Client: The target is a Knr4/Smi1-like domain-containing protein from Gammaproteobacteria.

Target sequence: MDIKLKVKELIAEGYVEGELQVDPLWYIIWEPEEIEQFNSEYQFSKYAPEFIGFGESGSNELLAVNDKGEVFTIPAIGMESQYAEKIASSIDELKQYMEKTI

Starting nanobody, numbered sequentially along the chain: QVQLVESGGGLVQAGGSLRLSCAVSGRSSVINIIGWFRQAPGKEREFVAGIDWDDGSTYVADSAKGRFTISRDNAKNSVYLQMDSLKPEDTALYYCAALRFVYNVDGTLKPRPYYWGQGTQVTVSS

In silico complex, binder last:
């Protein structure tokens, strides 16, 4: 999956930050240029290598996608793959729960 | 989305005061703190103060405590930074920002800005 392209598309469609109709109830999408930097800063390759982060939700949770394109939340502090919780089967499904940025 | 416009910068003698204003238009239900950063020449941008738009809680950096006061006026959709006892080291470009406090990997909270104003210059002469 080309996550930079997917977040670029989300932003172009008006999904930057807003309410999310599933837990944890809101979202912020990272810019495509920030994806590599934030994945490095949160150490995804070390603590949850099967995931790529693309946004944030909740005070301690990140939005991430696996190689199948499934969407999860995962804790930023105490990150481990086993703590990831699936919230959508794809970014297209996630979008159905996302309110557009007002 | 949030738009931020600063005003009130200028030249002031050391020991003097200035009041910066940030006009806020739009709103975000998820990015709830409006605050100030500053950047002196050759230095990184640093957090100065912020106020939670919803509950009024304030956050003030150690370098500004006792000298700077942040406040809001919901009727005017504005946030103010009152700067007293100004020192030459307060000389900087001051930016209004919309931000959240987020956790670092080490578990500490840090301010993370998402929207920026264009900045207003404060110059404190010795």
């Amino acid at each position: 999956m080309d996550i930079k392209l997917k977040v670029k598309e989300l932003i172009a469609e008006g999904y930057v930050e807003g309410e999310l109709q599933v837990d944890p109830l809101w979202y912020i999408i990272w810019e495509p240029e920030e994806i590599e930097q934030f994945n490095s800063e949160y150490q995804f390759s070390k603590y949850a290598p099967e995931f790529i982060g693309f946004g944030e939700s909740g005070s301690n949770e990140l939005l991430a996608v696996n190689d199948k394109g499934e969407v999860f939340t995962i804790p930023a502090i105490g990150m481990e793959s086993q703590y990831a919780e699936k919230i959508a089967s794809s970014i297209d499904e996630l979008k159905q729960y996302m309110e557009k940025t007002i | 989305q949030v738009q931020l416009v600063e005003s009130g910068g200028g030249l002031v003698q050391a020991g003097g005061s200035l009041r910066l204003s940030c006009a806020v238009s739009g709103r975000s239900s998820v990015i709830n703190i409006i605050g100030w950063f500053r950047q002196a020449p050759g230095k990184e941008r640093e957090f100065v103060a912020g106020i939670d738009w919803d509950d009024g809680s304030t956050y003030v950096a150690d370098s500004a405590k006792g000298r700077f006061t942040i406040s809001r006026d919901n009727a005017k959709n504005s946030v103010y930074l009152q700067m007293d006892s100004l020192k030459p080291e307060d000389t900087a470009l001051y930016y209004c920002a919309a931000l959240r406090f987020v956790y670092n990997v080490d578990g500490t909270l840090k301010p993370r800005p998402y929207y920026w104003g264009q900045g207003t210059q404060v110059t404190v002469s010795s």

Consultant: All the structures and binding outcomes here are computed predictions, with no experimental measurement behind them.

Client: The first step is V105A, in CDR3, where the binder's Val105 rests against the target's Tyr42. Should I prioritize it?

Consultant: No, predicted binding falls, so the starting design remains the baseline. Ala105 still meets Tyr42 and also touches the target's Gln43, but the binder's Ile31 and Arg100 lose some packing. The smaller side chain probably covers the aromatic ring less well.

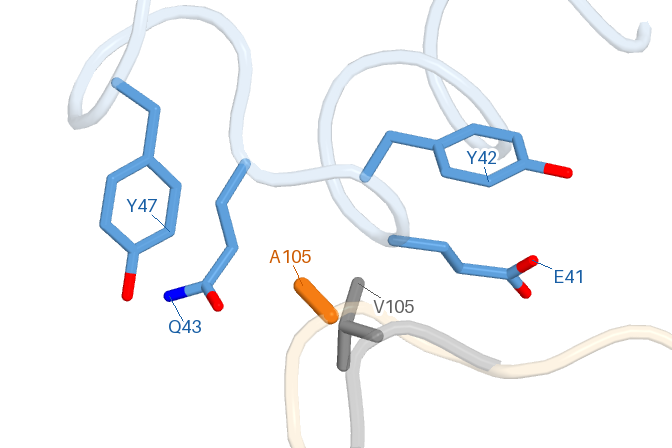
V105A beside the target's Tyr42 and Gln43, with the old side chain gray, the new one orange and target residues blue. Each close-up shows one of several predicted models, with close polar atoms joined by dashes; a bond that most other predictions lack is treated as absent in the text.

Client: The binder's Tyr114, also in CDR3, packs against the target's Ile28 and Glu56 and hydrogen-bonds to that glutamate. Does Y114F improve binding?

Consultant: No, predicted binding is much worse, and the nanobody cannot be placed reliably. Phenylalanine keeps the ring and lacks only the hydroxyl, which suggests that a polar tip matters beside this acidic surface.

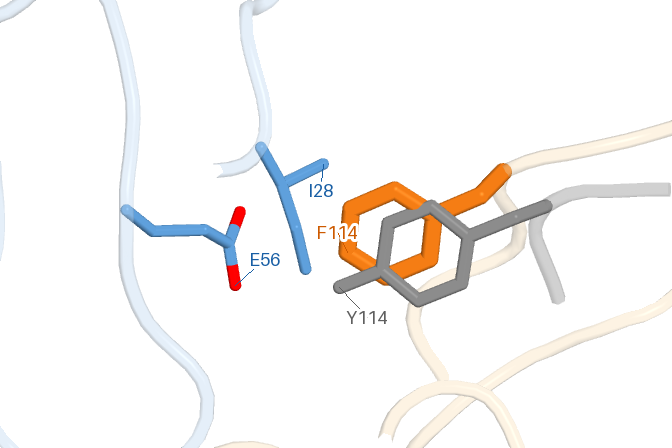
Y114F with the target's Ile28 and Glu56.

Client: In CDR1, Ile31 lies against the target's Glu17 and Ile28. Does the I31Y variant lose affinity?

Consultant: Yes, the expected loss is large, and no dependable complex emerges. A tyrosine ring may be too bulky for the space beside these strand residues.

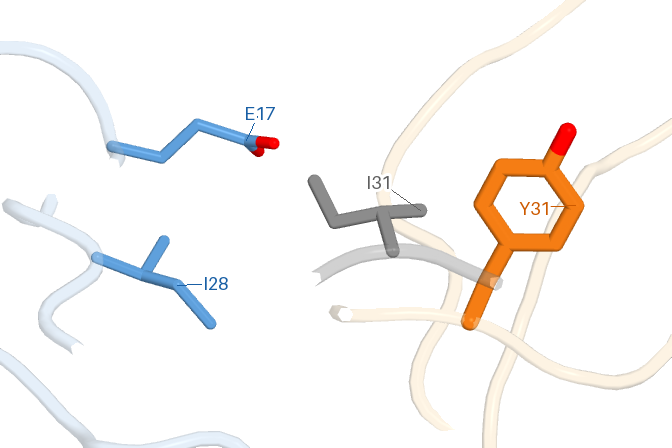
I31Y with the target's Glu17 and Ile28.

Client: Nearby, the binder's Ser29 only grazes the target's Glu19. How does S29G change affinity?

Consultant: Predicted affinity stays about level, so the baseline stands. Gly29 brushes the target's Glu17 and Trp26. The binder's Arg100 trades its contact with Trp26 for a hydrogen bond to the backbone of the target's Gly58, while Ile31 slips off Glu17. The serine side chain seems to contribute little.

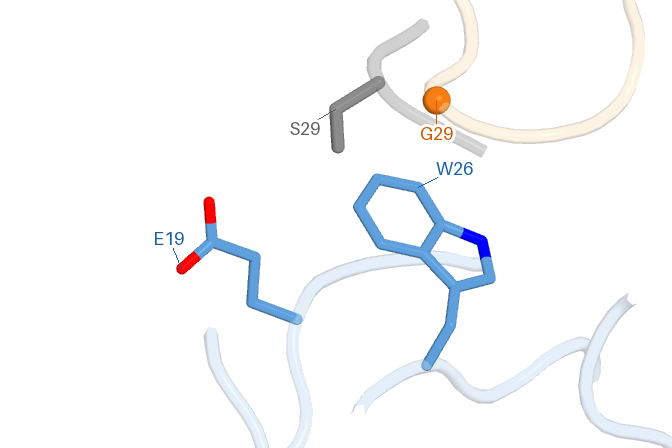
S29G with the target's Glu19 and Trp26.

Client: Arg112 in CDR3 forms salt bridges with the target's Glu34 and Glu56 and lies against Phe38. Is R112K worth prioritizing?

Consultant: No, computed binding drops sharply, leaving the binding mode uncertain. Lysine keeps the charge, so charge alone appears insufficient. Arginine's broad, flat guanidinium group can donate hydrogen bonds in several directions and rest against an aromatic ring, which lysine imitates poorly.

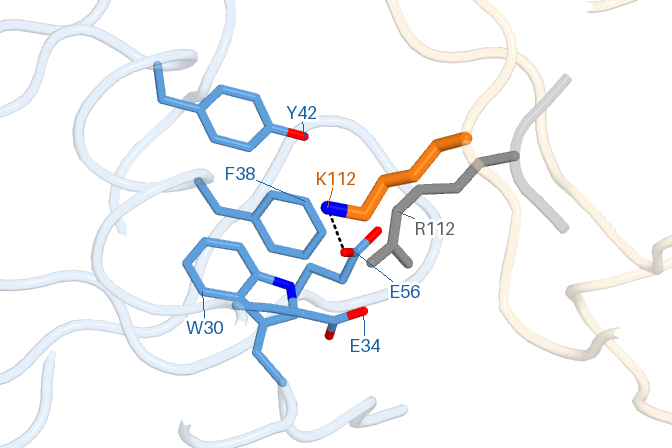
R112K with the target's Glu34, Phe38 and Glu56.

Client: The binder's Tyr103, in CDR3, packs against the target's Ile77. Does Y103G improve binding?

Consultant: No, it makes predicted binding worse. Gly103 only skims the target's Tyr42, and the binder's Val105 loses its hold on that residue. Some new CDR1 packing does not compensate. Removing the ring gives up the Ile77 contact, and glycine may also loosen the loop.

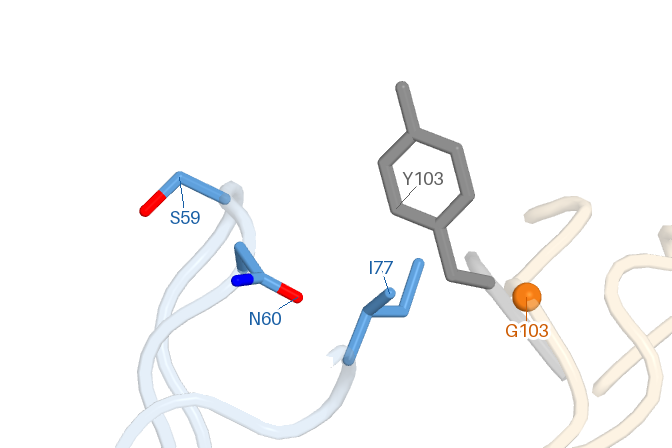
Y103G with the target's Ser59, Asn60 and Ile77.

Client: Back to Tyr114, which touches the target's Ile28 and hydrogen-bonds to Glu56. Does the Y114K variant lose affinity?

Consultant: No, it gains predicted affinity, and Y114K joins the baseline. Lys114 still packs on Ile28, but now hydrogen-bonds to the backbone of the target's Ile29 and forms a salt bridge with Glu31. The binder's Ile31 loses contact with Glu17. Lysine's carbon chain probably substitutes for the ring, while its charged end supplies the polar tip that phenylalanine lacks.

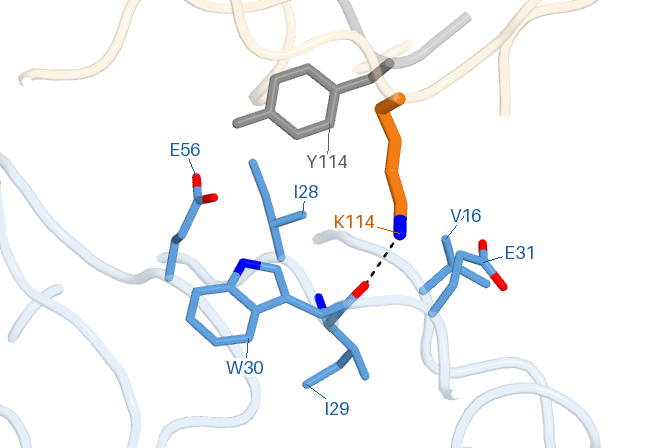
Y114K with the target's Ile28, Ile29, Glu31 and Glu56.

Client: With Lys114 now engaging the target's Ile28, Ile29 and Glu31, how does K114A change affinity?

Consultant: It lowers predicted affinity greatly, and no trustworthy arrangement is found. Alanine has neither lysine's reach nor its polar end. So the preceding gain probably comes from what lysine adds, beyond simply removing tyrosine.

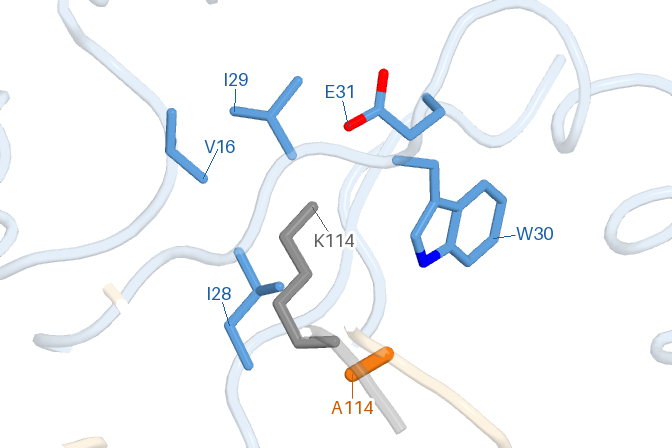
K114A with the target's Ile28, Ile29 and Glu31.

Client: Gly107 in CDR3 makes only glancing contact with the target's Ile77. Should I prioritize G107V?

Consultant: No, predicted binding falls steeply, with no reliable placement. So faint a contact does not explain that. The loop may need a backbone shape that glycine allows, or there may be no room for a branched side chain.

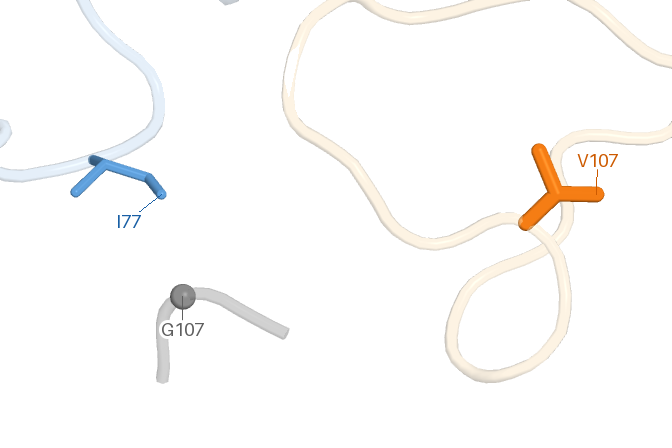
G107V laid onto the baseline's pose, beside the target's Ile77.

Client: Lys114 lies along the target's Ile28 and bonds to the Ile29 backbone and Glu31. Does K114N improve binding?

Consultant: No, modelled binding is far worse, and the complex is left unresolved. Asparagine can donate hydrogen bonds, but it is uncharged and probably too short to reach the partners that lysine or tyrosine finds.

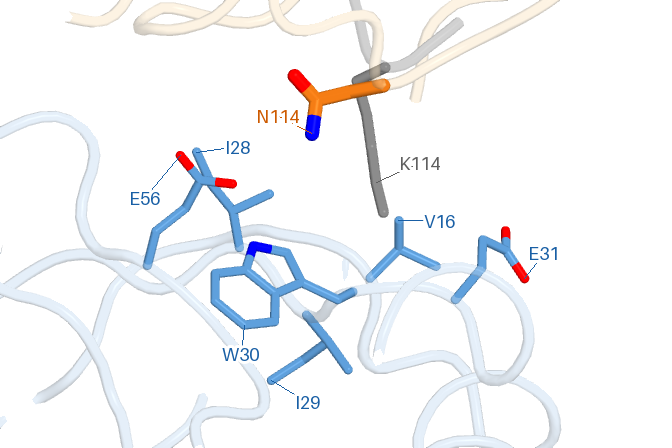
K114N with the target's Ile28, Ile29, Glu31 and Glu56.

Client: In the current baseline, the binder's Tyr103 touches the target's Asn60 as well as Ile77. Does the Y103F variant lose affinity?

Consultant: No, predicted affinity is preserved, though without a gain the baseline keeps tyrosine. Phe103 holds on to Ile77 and lets go of Asn60. In this setting the ring appears to do most of the work.

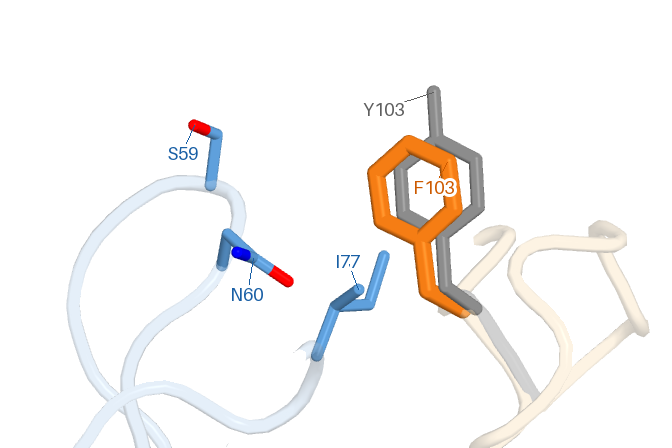
Y103F with the target's Ser59, Asn60 and Ile77.

Client: The binder's Ile31 now rests on the target's Ile28 alone. How does I31A change affinity?

Consultant: The prediction is a large drop. Ala31 makes no lasting target contact, and the binder's Lys114 loses its salt bridge with the target's Glu31, although Ser29 picks up contacts with Glu17 and Trp26. Since positions 31 and 114 both lean on Ile28, a gap at one may unsettle the other.

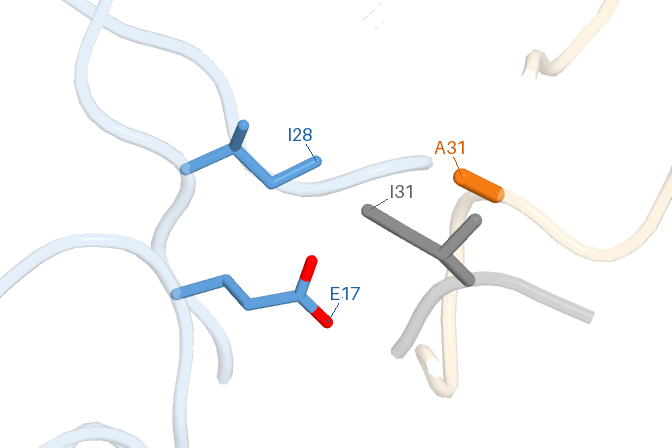
I31A with the target's Glu17 and Ile28.

Client: What about I31L, at that same contact with the target's Ile28? Should I prioritize it?

Consultant: There is no particular reason to, as predicted binding is essentially unchanged, and Ile31 stays. Leu31 packs against both Glu17 and Ile28. Elsewhere, gains and losses are mixed: the binder's Ser29 bonds to the target's Glu19, for example, while Arg112 loses a hydrogen bond to Tyr42. Taken with alanine and tyrosine, this suggests a site for a medium-sized aliphatic residue.

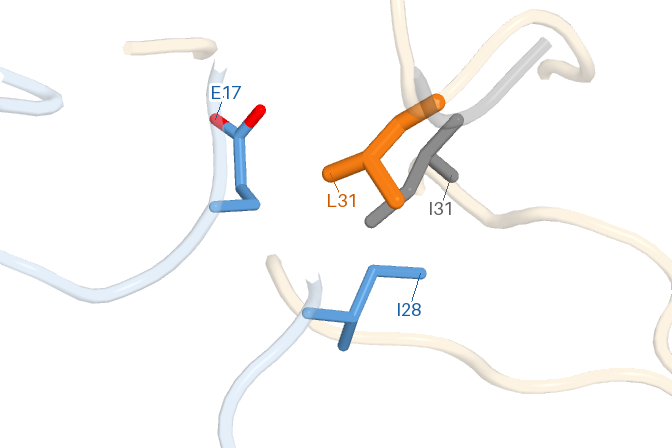
I31L with the target's Glu17 and Ile28.

Client: Next is K114I, replacing the lysine that contacts the target's Ile28, Ile29 and Glu31. Does it improve binding?

Consultant: No, expected binding is much weaker, with no convincing fit. Isoleucine could in principle pack against Ile28, but its side chain cannot form a hydrogen bond or salt bridge. As with phenylalanine, hydrophobic bulk alone seems inadequate.

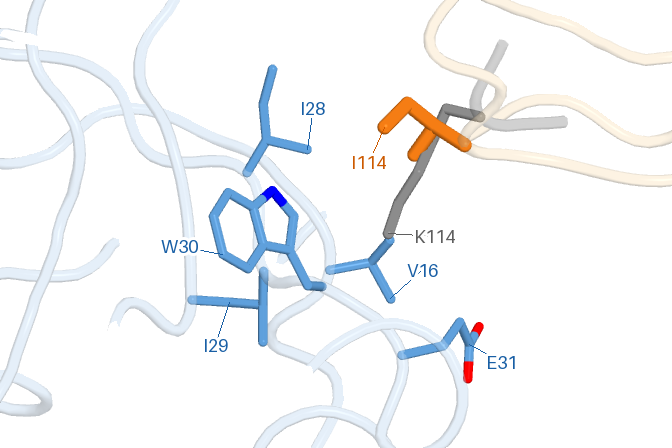
K114I with the target's Ile28, Ile29 and Glu31.

Client: Val102 in CDR3 lightly brushes the target's Tyr42 and Glu56. Does the V102R variant lose affinity?

Consultant: Yes, it is predicted to lose a great deal, and its position on the target becomes uncertain. An acidic neighbour might seem to invite arginine, but the binder's Arg100 and Arg112 already pair with Glu56. Another long, positive side chain may crowd or repel them.

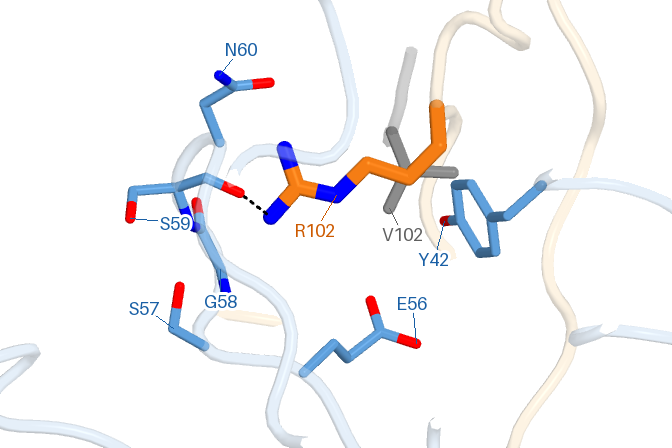
V102R with the target's Tyr42, Glu56 and Gly58.

Client: The binder's Arg112 currently lies on the target's Phe38, hydrogen-bonds to Tyr42 and pairs with Glu56. How does R112S change affinity?

Consultant: Computed affinity falls a long way, without a credible bound structure. Serine is neutral and presumably too short to span those partners. Together with the lysine result, this points to a need for arginine's shape as well as its charge.

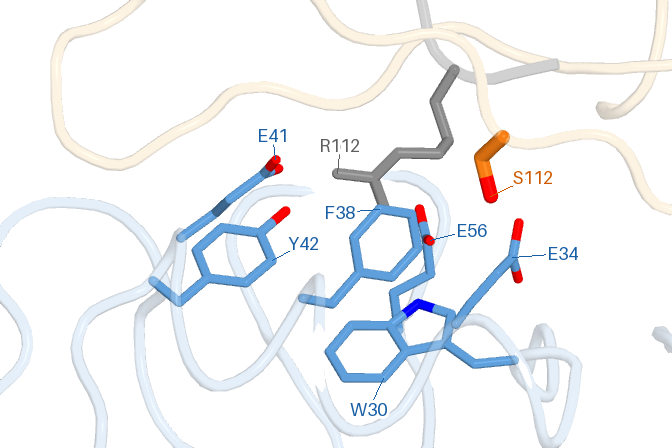
R112S with the target's Phe38, Tyr42 and Glu56.

Client: Asn104 in CDR3 is only just in touch with the target's Ile77. Should I prioritize N104D?

Consultant: Yes, predicted binding rises, and N104D enters the baseline alongside Y114K. Asp104 has no persistent target contact, and no other contact change stands out, so the interface does not explain the gain. Aspartate might steady the loop's own conformation, but that is a guess.

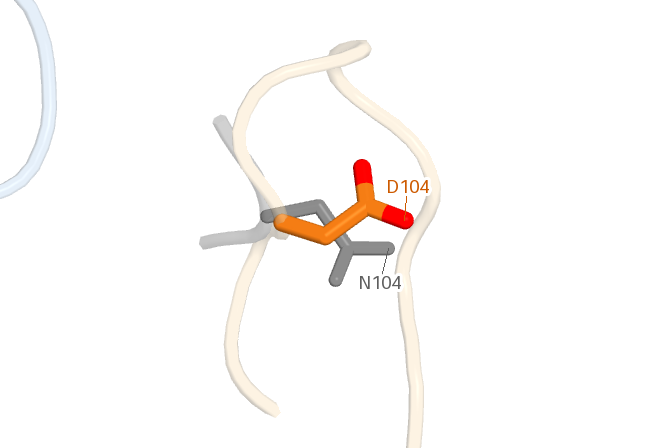
N104D, with no target residue close enough to be drawn.

Client: With Asp104 beside it, the binder's Tyr103 packs against the target's Ile77. Does Y103F improve binding in this setting?

Consultant: No, this time predicted binding is worse, so tyrosine stays. Phe103 has no stable target contact, and the binder's Lys114 loses its salt bridge with Glu31, though Arg112 gains one with the target's Glu41. The same mutation is neutral beside Asn104, so the hydroxyl's value seems to depend on the surrounding loop.

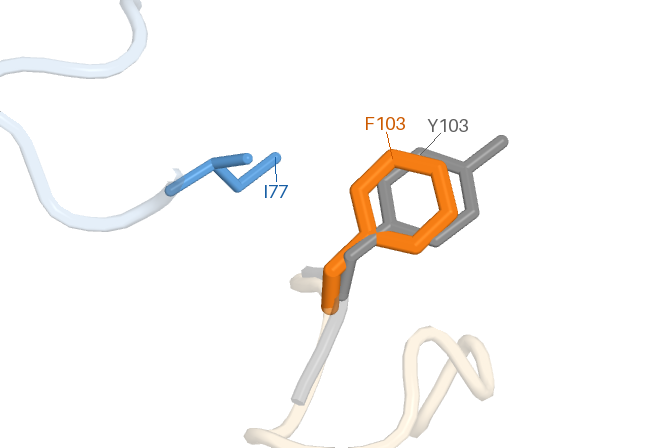
Y103F with the target's Ile77.

Client: Arg100 in CDR3 packs against the target's Glu56 and Gly58 and forms a salt bridge with that glutamate. Does the R100E variant lose affinity?

Consultant: Yes, the predicted loss is severe, and no well-defined complex forms in the model. Reversing the charge removes the salt bridge and would put a carboxylate next to Glu56, so repulsion is the likely cause.

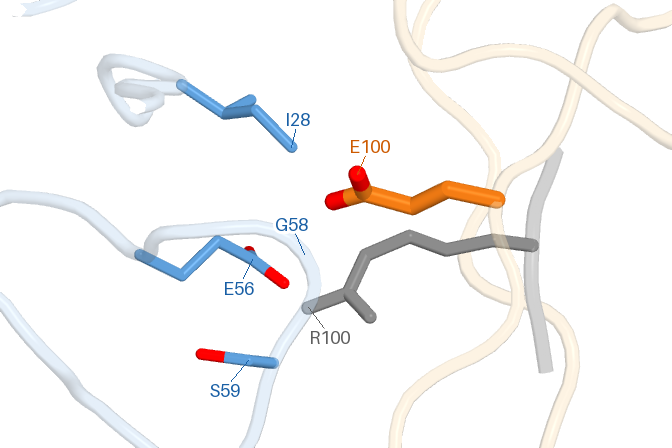
R100E laid onto the baseline's pose, with the target's Ile28, Glu56 and Gly58.

Client: Which design comes out best overall?

Consultant: The one carrying Y114K+N104D. It is predicted to bind far better than the starting nanobody, and its interface is modelled with confidence.

Its sequence is: QVQLVESGGGLVQAGGSLRLSCAVSGRSSVINIIGWFRQAPGKEREFVAGIDWDDGSTYVADSAKGRFTISRDNAKNSVYLQMDSLKPEDTALYYCAALRFVYDVDGTLKPRPKYWGQGTQVTVSS

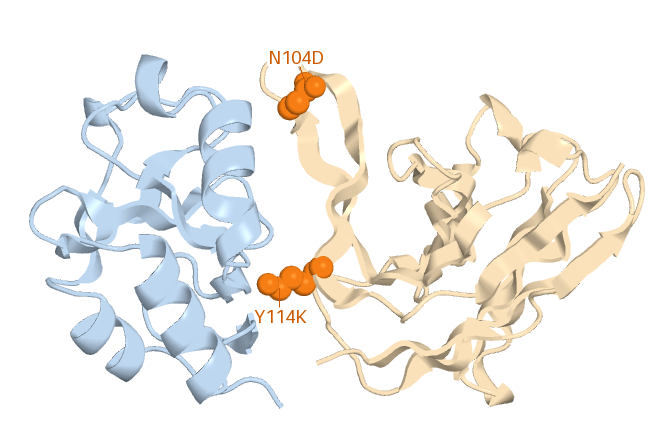
The whole final complex, with the target pale blue, the binder pale orange and the side chains changed by Y114K+N104D as orange spheres.

Client: What does this target want from a binder, then?

Consultant: The predictions favor well-placed positive side chains in CDR3, facing an acidic surface interspersed with hydrophobic residues. The binder's Arg100 and Arg112 both pair with the target's Glu56, and Arg112 also engages Phe38 and Tyr42. Position 114 needs length and a polar tip. Lysine does best among the residues tried, lying along the target's Ile28 and reaching the Ile29 backbone and Glu31.

Around those charges, the predictions favor close packing: isoleucine or leucine at binder position 31 against Ile28, tyrosine at 103 against Ile77, and valine over alanine at 105 against Tyr42. Within the loop they prefer aspartate at 104 and glycine at 107, for reasons the contacts leave open.

The final model also has the binder's Ser28 and Tyr115 bonding to the target's Glu17, Val30 on Trp26, Lys110 paired with Glu41, and Gln1 against Thr101 and Ile102. None of those binder positions is varied here, so their importance is untested.

The predictions argue against a negative charge at 100, lysine or serine at 112, short or purely hydrophobic residues at 114, and very small or bulky ones at 31. Extra positive charge does not help everywhere, as arginine at 102 shows. And a swap that looks harmless, such as phenylalanine at 103, needs rechecking once its neighbour changes.